User: The target is a four helix bundle protein from Bacillales: MWVPDFRKNALYQRSLDLAHEVYRTVEEDGENIEETEAIQLRKRVVRITKKITHAIVQQNIKMKFKSLNEAKLELELLLKQVYKLCDKKRIDEFNGFNIDYYADQVIKLTNHYFGKYRKEKPSCKD

The starting binder is an antibody Fv: VH: QVQLVQSGAEVKKPGASVKVSCKASGYTFTSDATHWVRQAPGQGLEWMGYIVTRTGKAKYNEKFKGKATMTSDTSASTAYMELSSLRSDDTAVYYCARRGRRSLGFAYWGQGTTVTVSS VL: DIVMTQSPSTLSASVGDRVTITCKASQSIDDLIAWYQQKPGKAPKLLISDMGPLESGVPSRFSGSGSGTEFTLTISSLQPDDFATYFCQQGLLRITTFGQGTKLEIK

Modelled complex:
């Protein structure tokens, strides 16, 4: 069975850019970020990339939507945590801006795939 | 291409110090921390810490505080690790490494620098 | 600190064999584990991280499985190039730790 090379997918690539920014931020602002916060940031971005990979390779439209929606929810939680840490000066404004920038790109591409797959929605019995 | 090229092997006497270099290319040096990992002969891998190359601030594994000092020179795209008060059990291969963009793991490694401490 | 314990310490196998290497964490690390291959005189090579896709250039015969505290690296059909030492690593904590290694030898 043929499986598309998800590594070339733009949504996947943007999710890697986001993950890189989060990993870099946890290292750069490391003394200002409590370990429990650092763990949560890393867990969330890993979950985001995994849900996006699952969505890209999934053939079932309903399972694609499920994975994309879960990724979008994790993105929102990630940004909420980042904004809170920025407000408390635990994350430098520059690093917060970069995470927001790449998260926004991932959100925009996720919404693009929602629009694409809604037009391909299967029958009502789903 | 991301590359990390380390300085050559060193033979030192106990009590001396050594400074290992790690020259980065193929990426913006200040965009990623540089990690250091050691491997004693016949032993596993031990994470020593990292330096934030943009700010010059380091985070150390507690085991190596006071032994290792990590610095960087952004104009030379080079990270350094100095080991002080060398003892025979500091004999090891010392690697620099960088995280991959897609992972928490180290996707990029220097070739390693063998430091031998003998009387 | 999280202790990563690998088993077996040494594994003898023949070309074509299916082999598994186990890594146990002293506490849950979710799926934040990495696997490395290291050949004598060479730096470690990252194979897989965070139970994600294989790193670029890693053959499809390699796979990782597990979550929580127990993880396995599997080679479905061993090739001559696969004889090496393998390490696991936990990425949950900023103070990362490695397993002690598993040496895979030709039988």
């Amino acid at each position: 069975m043929w499986v598309p090379d998800f590594r070339k997918n733009a949504l996947y690539q943007r999710s890697l850019d986001l993950a890189h920014e989060v990993y870099r931020t946890v290292e750069e602002d490391g003394e200002n970020i409590e370990e429990t916060e650092a763990i949560q940031l890393r867990k969330r971005v890993v979950r985001i990339t995994k849900k996006i990979t699952h969505a890209i390779v999934q053939q079932n439209i309903k399972m694609k939507f499920k994975s994309l929606n879960e990724a979008k929810l994790e993105l929102e939680l990630l940004l909420k945590q980042v904004y809170k840490l920025c407000d408390k000066k635990r994350i430098d404004e520059f690093n917060g801006f970069n995470i927001d920038y790449y998260a926004d790109q991932v959100i925009k591409l996720t919404n693009h795939y929602f629009g694409k797959y809604r037009k391909e929605k299967p029958s009502c019995k789903d | 291409q991301v590359q990390l090229v380390q300085s050559g092997a060193e033979v030192k006497k106990p009590g001396a110090s050594v400074k290992v270099s790690c020259k980065a290319s193929g990426y913006t040096f200040t965009s990623d921390a540089t990690h250091w990992v050691r491997q004693a002969p016949g032993q596993g891998l031990e994470w020593m810490g990292y330096i934030v190359t943009r700010t010059g601030k380091a985070k150390y594994n507690e085991k190596f505080k006071g032994k290792a000092t990590m610095t960087s020179d952004t104009s030379a795209s080079t990270a350094y690790m100095e080991l002080s008060s060398l003892r025979s059990d500091d004999t090891a291969v010392y690697y620099c490494a960088r995280r991959g963009r897609r992972s928490l793991g180290f996707a990029y490694w220097g070739q390693g620098t063998t430091v031998t401490v003998s009387s | 600190d999280i202790v990563m314990t690998q088993s077996p310490s040494t594994l003898s196998a023949s070309v074509g064999d299916r082999v598994t290497i186990t890594c146990k964490a002293s506490q849950s690390i979710d799926d934040l584990i990495a696997w490395y291959q290291q050949k004598p005189g060479k730096a470690p090579k990252l194979l897989i991280s965070d139970m994600g896709p294989l790193e670029s250039g890693v053959p499809s015969r390699f796979s990782g499985s597990g979550s929580g505290t127990e993880f396995t690296l599997t080679i479905s059909s061993l090739q001559p190039d696969d004889f090496a030492t393998y390490f696991c690593q936990q990425g949950l904590l900023r103070i990362t730790t490695f397993g002690q290694g598993t040496k895979l030898e030709i039988k």

Where does it sit?

Model: It covers a mostly helical surface between target Phe6 and Lys50. The site has an acidic stretch (Glu27, Glu28, Glu31, Glu35), a basic stretch (Arg42, Lys43, Arg47, Lys50) and hydrophobic surface at Leu16, Tyr23, Ile39 and Val46. All structures and outcomes here are computed predictions, untested by experiment. Numbering is sequential along each chain, not by an antibody scheme.

User: The first candidate has threonine in place of heavy-chain Ser103, which grazes target Tyr23, and lysine in place of light-chain Asp30, which forms a salt bridge with target Lys43. How does it fare?

Model: It is predicted to bind more weakly than the starting design, which stays the baseline. The threonine makes no steady contact, and the lysine lies against target Lys43 with no salt bridge. Light-chain Asp31 also loses its bridge to target Lys50. Charge repulsion is a plausible cause, though neither replacement is tested alone.

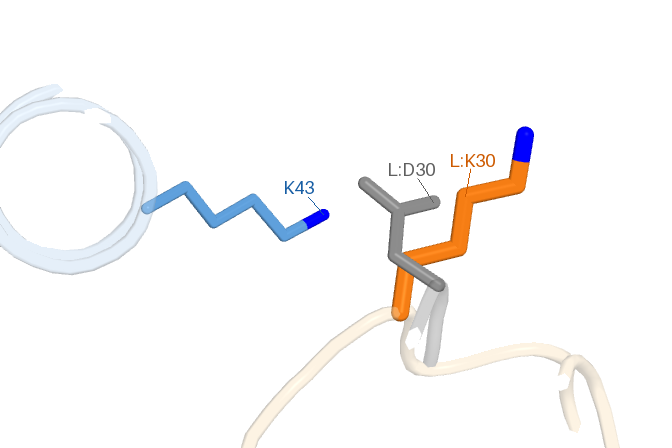
Lysine in place of light-chain Asp30 beside target Lys43, with the old side chain gray, the new one orange and target residues blue. Only one of the repeated predictions is pictured each time, with dashes for its possible hydrogen bonds; some don't hold up in repeat predictions, and the text doesn't count them.

User: What about aspartate in place of heavy-chain Val52 and asparagine in place of light-chain Arg94?

Model: The valine rests on target Glu28, while the arginine pairs with target Glu35 and hydrogen-bonds to the backbone of target Gly30 and Ile33. This candidate underperforms badly in silico, with no reliable placement on the target. Asparagine probably cannot span the arginine's contacts, and aspartate would bring negative charge to an acidic patch.

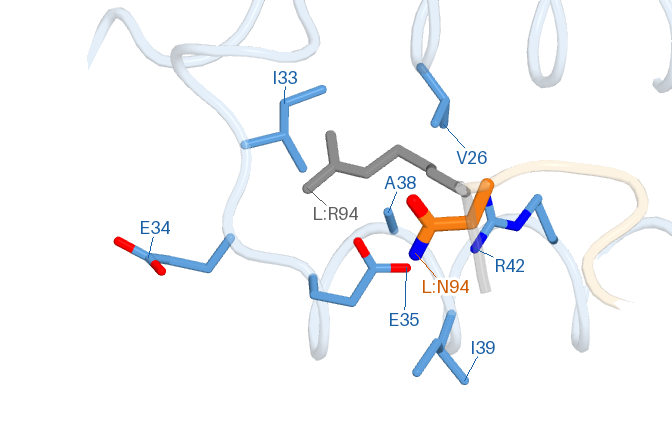
Asparagine in place of light-chain Arg94, overlaid on the baseline pose near target Ile33, Glu35 and Arg42.

User: And serine in place of both heavy-chain Asp32 and light-chain Leu92?

Model: The aspartate hydrogen-bonds to target His20. The leucine covers target Ile39 and makes a backbone hydrogen bond with target Arg42. Predicted binding is far weaker, and the binder's position becomes uncertain. Serine may be too small to do either side chain's job.

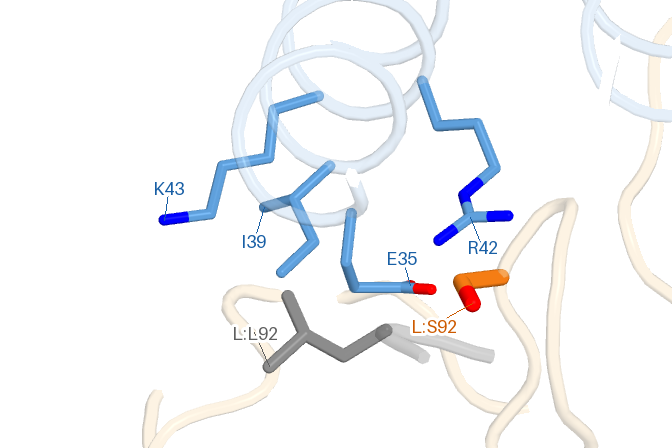
Serine in place of light-chain Leu92, overlaid on the baseline pose near target Ile39 and Arg42.

User: What happens with tyrosine alone in place of heavy-chain Val52, the CDR-H2 residue against target Glu28?

Model: It underperforms the baseline in silico. The tyrosine touches and hydrogen-bonds to target Arg24 and Glu28, but light-chain Arg94 loses its packing against target Glu35. Perhaps the larger ring shifts the binder enough to outweigh the new bonds.

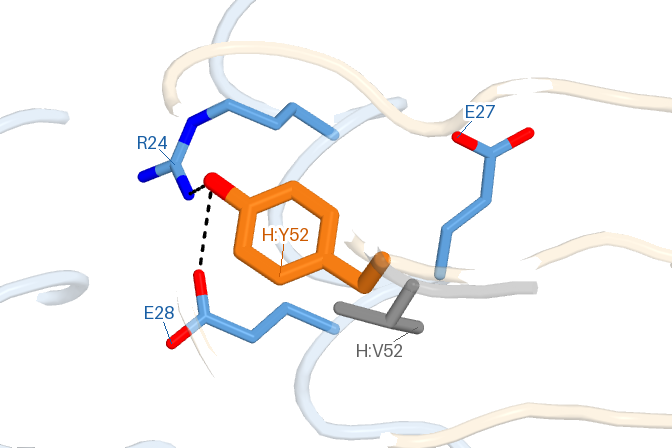
Tyrosine in place of heavy-chain Val52, with target Arg24, Glu27 and Glu28.

User: How about arginine in place of heavy-chain Ala33, with isoleucine in place of heavy-chain Leu104?

Model: The alanine sits against target Glu27, and the leucine against target Tyr23 and Arg42. The candidate is predicted to bind far more weakly, and no trustworthy complex emerges. Arginine may lack room despite its complementary charge, or isoleucine's branch near the backbone may spoil the fit.

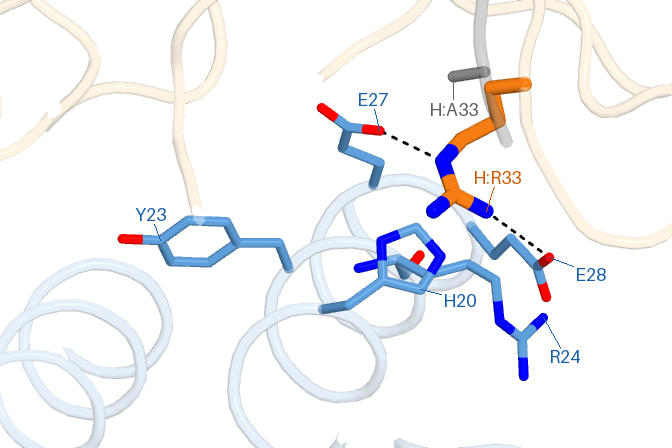
Arginine in place of heavy-chain Ala33, near target Tyr23, Arg24 and Glu27.

User: Suppose there is leucine in place of heavy-chain Ser31, which skims target His20 and Arg24, and glutamine in place of light-chain Leu92, which covers target Ile39?

Model: That pair underperforms by a wide margin in silico, leaving the pose unresolved. Both candidates with a polar residue at light-chain position 92 fare poorly, which suggests that target Ile39 needs a hydrophobic partner, although each carries a second replacement.

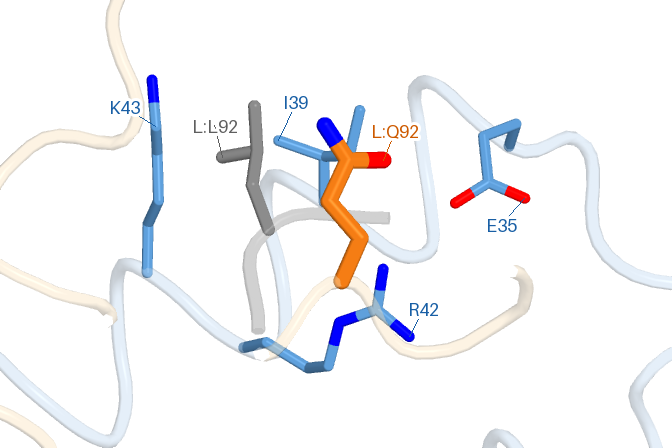
Glutamine in place of light-chain Leu92, overlaid on the baseline pose near target Ile39 and Lys43.

User: And just aspartate in place of heavy-chain Ser31, with its faint contact to target His20 and Arg24?

Model: Predicted binding is essentially unchanged, so the baseline stands. The aspartate only brushes target Arg24 and forms no salt bridge, which may be why the added charge matters little.

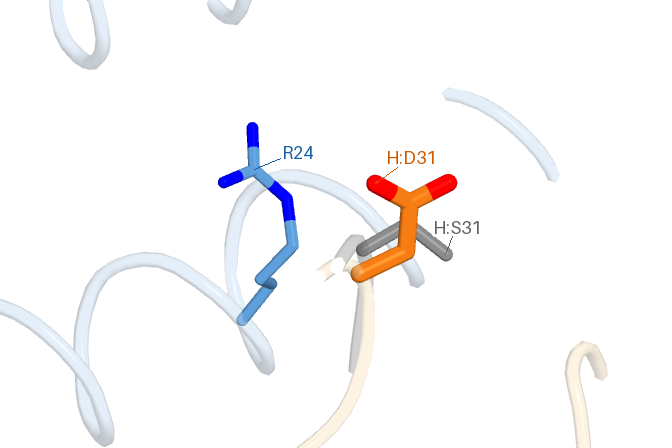
Aspartate in place of heavy-chain Ser31, with target Arg24.

User: What of isoleucine in place of heavy-chain Thr30 and phenylalanine in place of heavy-chain His35, both in CDR-H1?

Model: The threonine hardly reaches target Glu28, whereas the histidine hydrogen-bonds to target Glu27. Much weaker binding is predicted, without a dependable pose. Phenylalanine cannot supply that hydrogen bond, making it the likelier culprit, but the isoleucine may contribute.

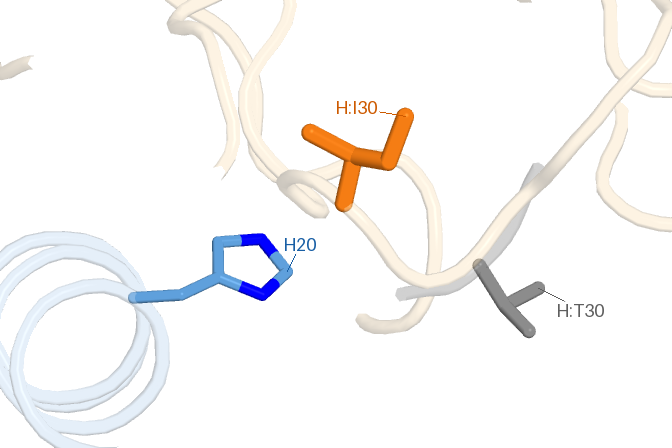
Isoleucine in place of heavy-chain Thr30, overlaid on the baseline pose near target His20.

User: Consider aspartate in place of heavy-chain Tyr50 and isoleucine in place of light-chain Asp30.

Model: The tyrosine leans on target Glu27 and bonds to its backbone, and the original aspartate pairs with target Lys43. In silico this candidate greatly underperforms and finds no convincing position. It would put an acid beside a glutamate while removing a salt bridge, and either could be costly.

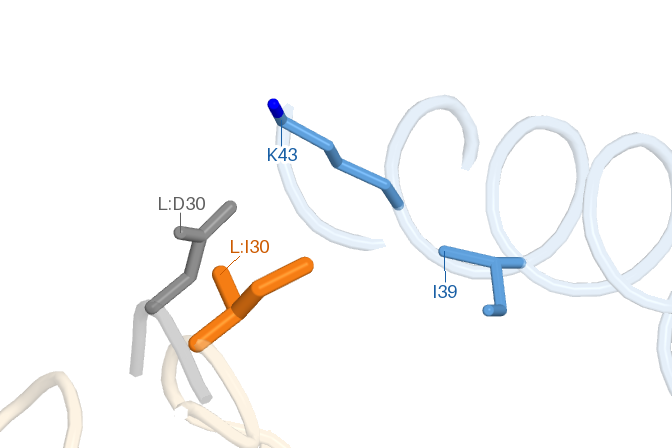
Isoleucine in place of light-chain Asp30, with target Ile39 and Lys43.

User: What about asparagine in place of heavy-chain Arg101 and leucine in place of light-chain Arg94?

Model: These arginines form salt bridges with target Asp17 and Glu35, respectively. The candidate is predicted to bind far more weakly, and its contacts are too uncertain to read. Both replacements tried at light-chain position 94 remove the charge and long reach of arginine, a likely liability, though neither is isolated.

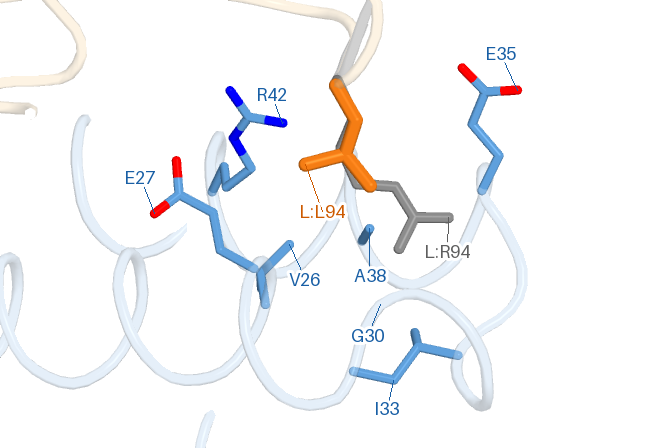
Leucine in place of light-chain Arg94, near target Gly30, Ile33 and Glu35.

User: How does glutamate do in place of light-chain Asp31, the partner of target Lys50?

Model: It performs on a par with the baseline in silico and is not carried forward. The salt bridge persists, although light-chain Asp50 loses a backbone hydrogen bond with the same lysine. Either length of acid seems to serve here.

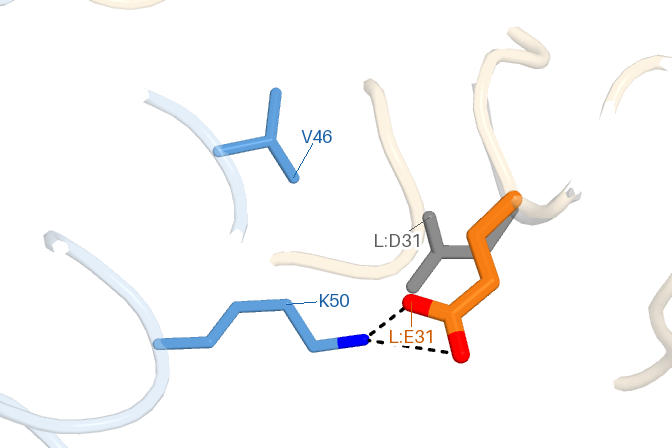
Glutamate in place of light-chain Asp31, with target Val46 and Lys50.

User: And aspartate in place of heavy-chain Ser31 together with tyrosine in place of heavy-chain Arg102?

Model: The serine skims target His20 and Arg24, and the arginine, in CDR-H3, lies against target Leu16. This candidate is predicted to bind more tightly, and both replacements enter the baseline. The tyrosine keeps the Leu16 contact, while the aspartate stays marginal. Light-chain Pro53 gains contact with target Arg7, and heavy-chain Arg101 loses its bridge to target Asp17. Since the aspartate alone changes little, the tyrosine probably drives the gain, as an aromatic ring suits a leucine better than a charged side chain does.

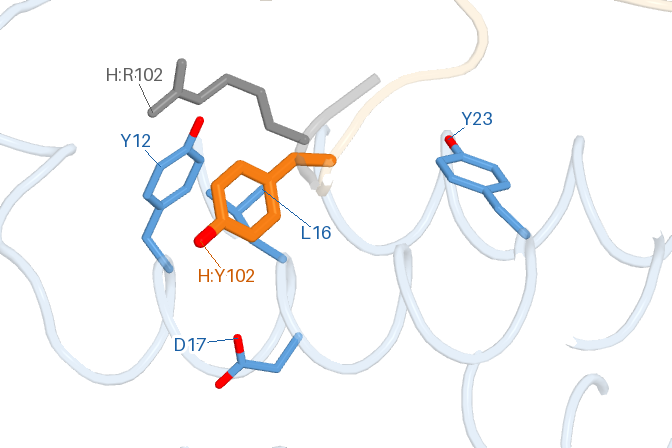
Tyrosine in place of heavy-chain Arg102, near target Tyr12, Leu16 and Tyr23.

User: From that baseline, what about serine in place of heavy-chain Arg101 and isoleucine in place of heavy-chain Leu104?

Model: The arginine now rests on target His20, and the leucine on target Tyr23 and Arg42. The pair underperforms severely in silico. Serine still meets His20, but isoleucine scarcely reaches its two partners. That looser packing may contribute, as may the loss of arginine.

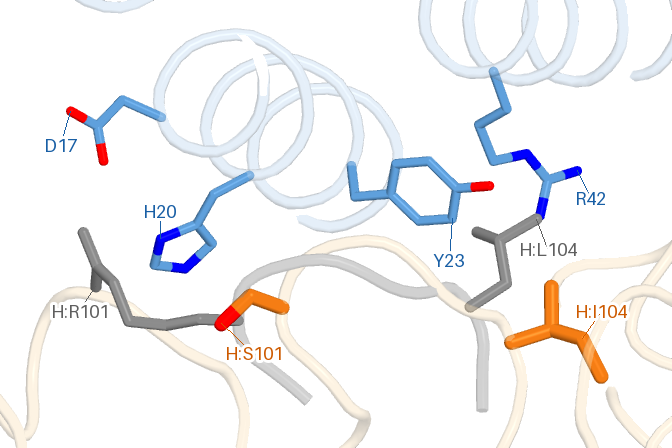
Serine in place of heavy-chain Arg101 and isoleucine in place of heavy-chain Leu104, with target Asp17, His20, Tyr23 and Arg42.

User: What does glutamine alone do in place of heavy-chain Arg101, against target His20?

Model: Binding is predicted to be far weaker. Glutamine keeps the His20 contact, so the contacts do not explain the drop. Every candidate lacking this arginine does poorly, hinting that its charge or length matters.

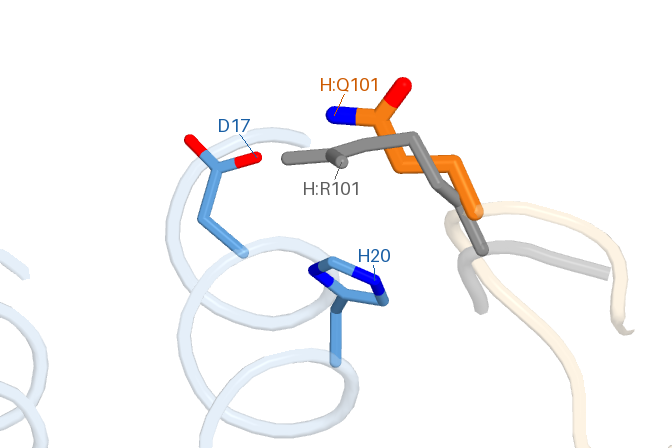
Glutamine in place of heavy-chain Arg101, with target Asp17 and His20.

User: And valine in place of light-chain Leu93, the CDR-L3 residue touching target Glu35 and Ile39?

Model: It outperforms the baseline in silico and is kept. Valine holds both contacts. Light-chain Asp30 gains a salt bridge with target Arg47, and light-chain Met51 meets target Tyr23. Target His20 gains a backbone hydrogen bond with heavy-chain Arg101 while losing its bond to heavy-chain Asp32. The smaller side chain may let the surrounding loops settle more snugly.

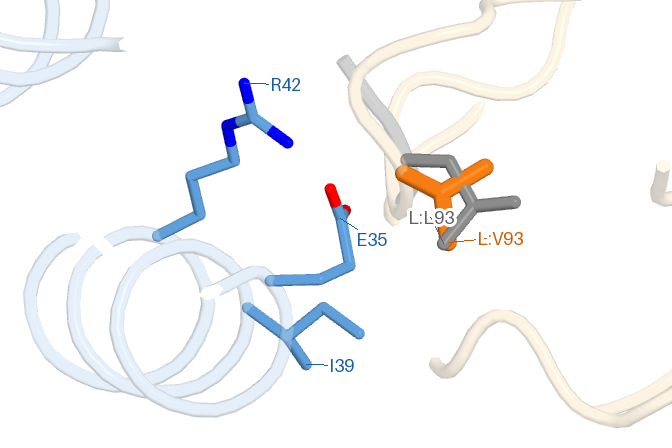
Valine in place of light-chain Leu93, with target Glu35, Ile39 and Arg42.

User: Which design is best overall?

Model: The one with aspartate in place of heavy-chain Ser31, tyrosine in place of heavy-chain Arg102 and valine in place of light-chain Leu93. It is predicted to bind far more tightly than the start, with a confidently modelled interface.

Its sequence is: VH: QVQLVQSGAEVKKPGASVKVSCKASGYTFTDDATHWVRQAPGQGLEWMGYIVTRTGKAKYNEKFKGKATMTSDTSASTAYMELSSLRSDDTAVYYCARRGRYSLGFAYWGQGTTVTVSS VL: DIVMTQSPSTLSASVGDRVTITCKASQSIDDLIAWYQQKPGKAPKLLISDMGPLESGVPSRFSGSGSGTEFTLTISSLQPDDFATYFCQQGLVRITTFGQGTKLEIK

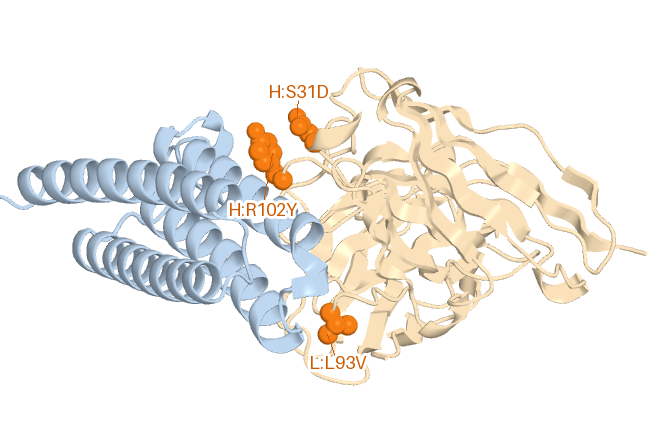
The final complex, with the target pale blue, the binder pale orange and side chains that differ from the start as orange spheres.

User: What does this target want from a binder?

Model: The predictions favor complementary charges around a hydrophobic middle. On the acidic stretch, heavy-chain His35, Tyr50 and Arg99 bond to target Glu27, heavy-chain Arg54 and Lys57 pair with target Glu28 and Glu31, and light-chain Arg94 holds target Glu35 and the nearby backbone. The basic stretch suits acids at light-chain positions 30 and 31.

Between them, the favored side chains are an aromatic at heavy-chain 102 against target Leu16, leucine at heavy-chain 104 against target Tyr23, and leucine and valine at light-chain 92 and 93 against target Ile39.

Single replacements argue for keeping heavy-chain Arg101 and avoiding a bulky ring at heavy-chain 52. Less directly, paired replacements warn against facing like charges, removing hydrogen-bond donors around target Glu27 and Glu35, crowding heavy-chain Ala33 and making light-chain position 92 polar.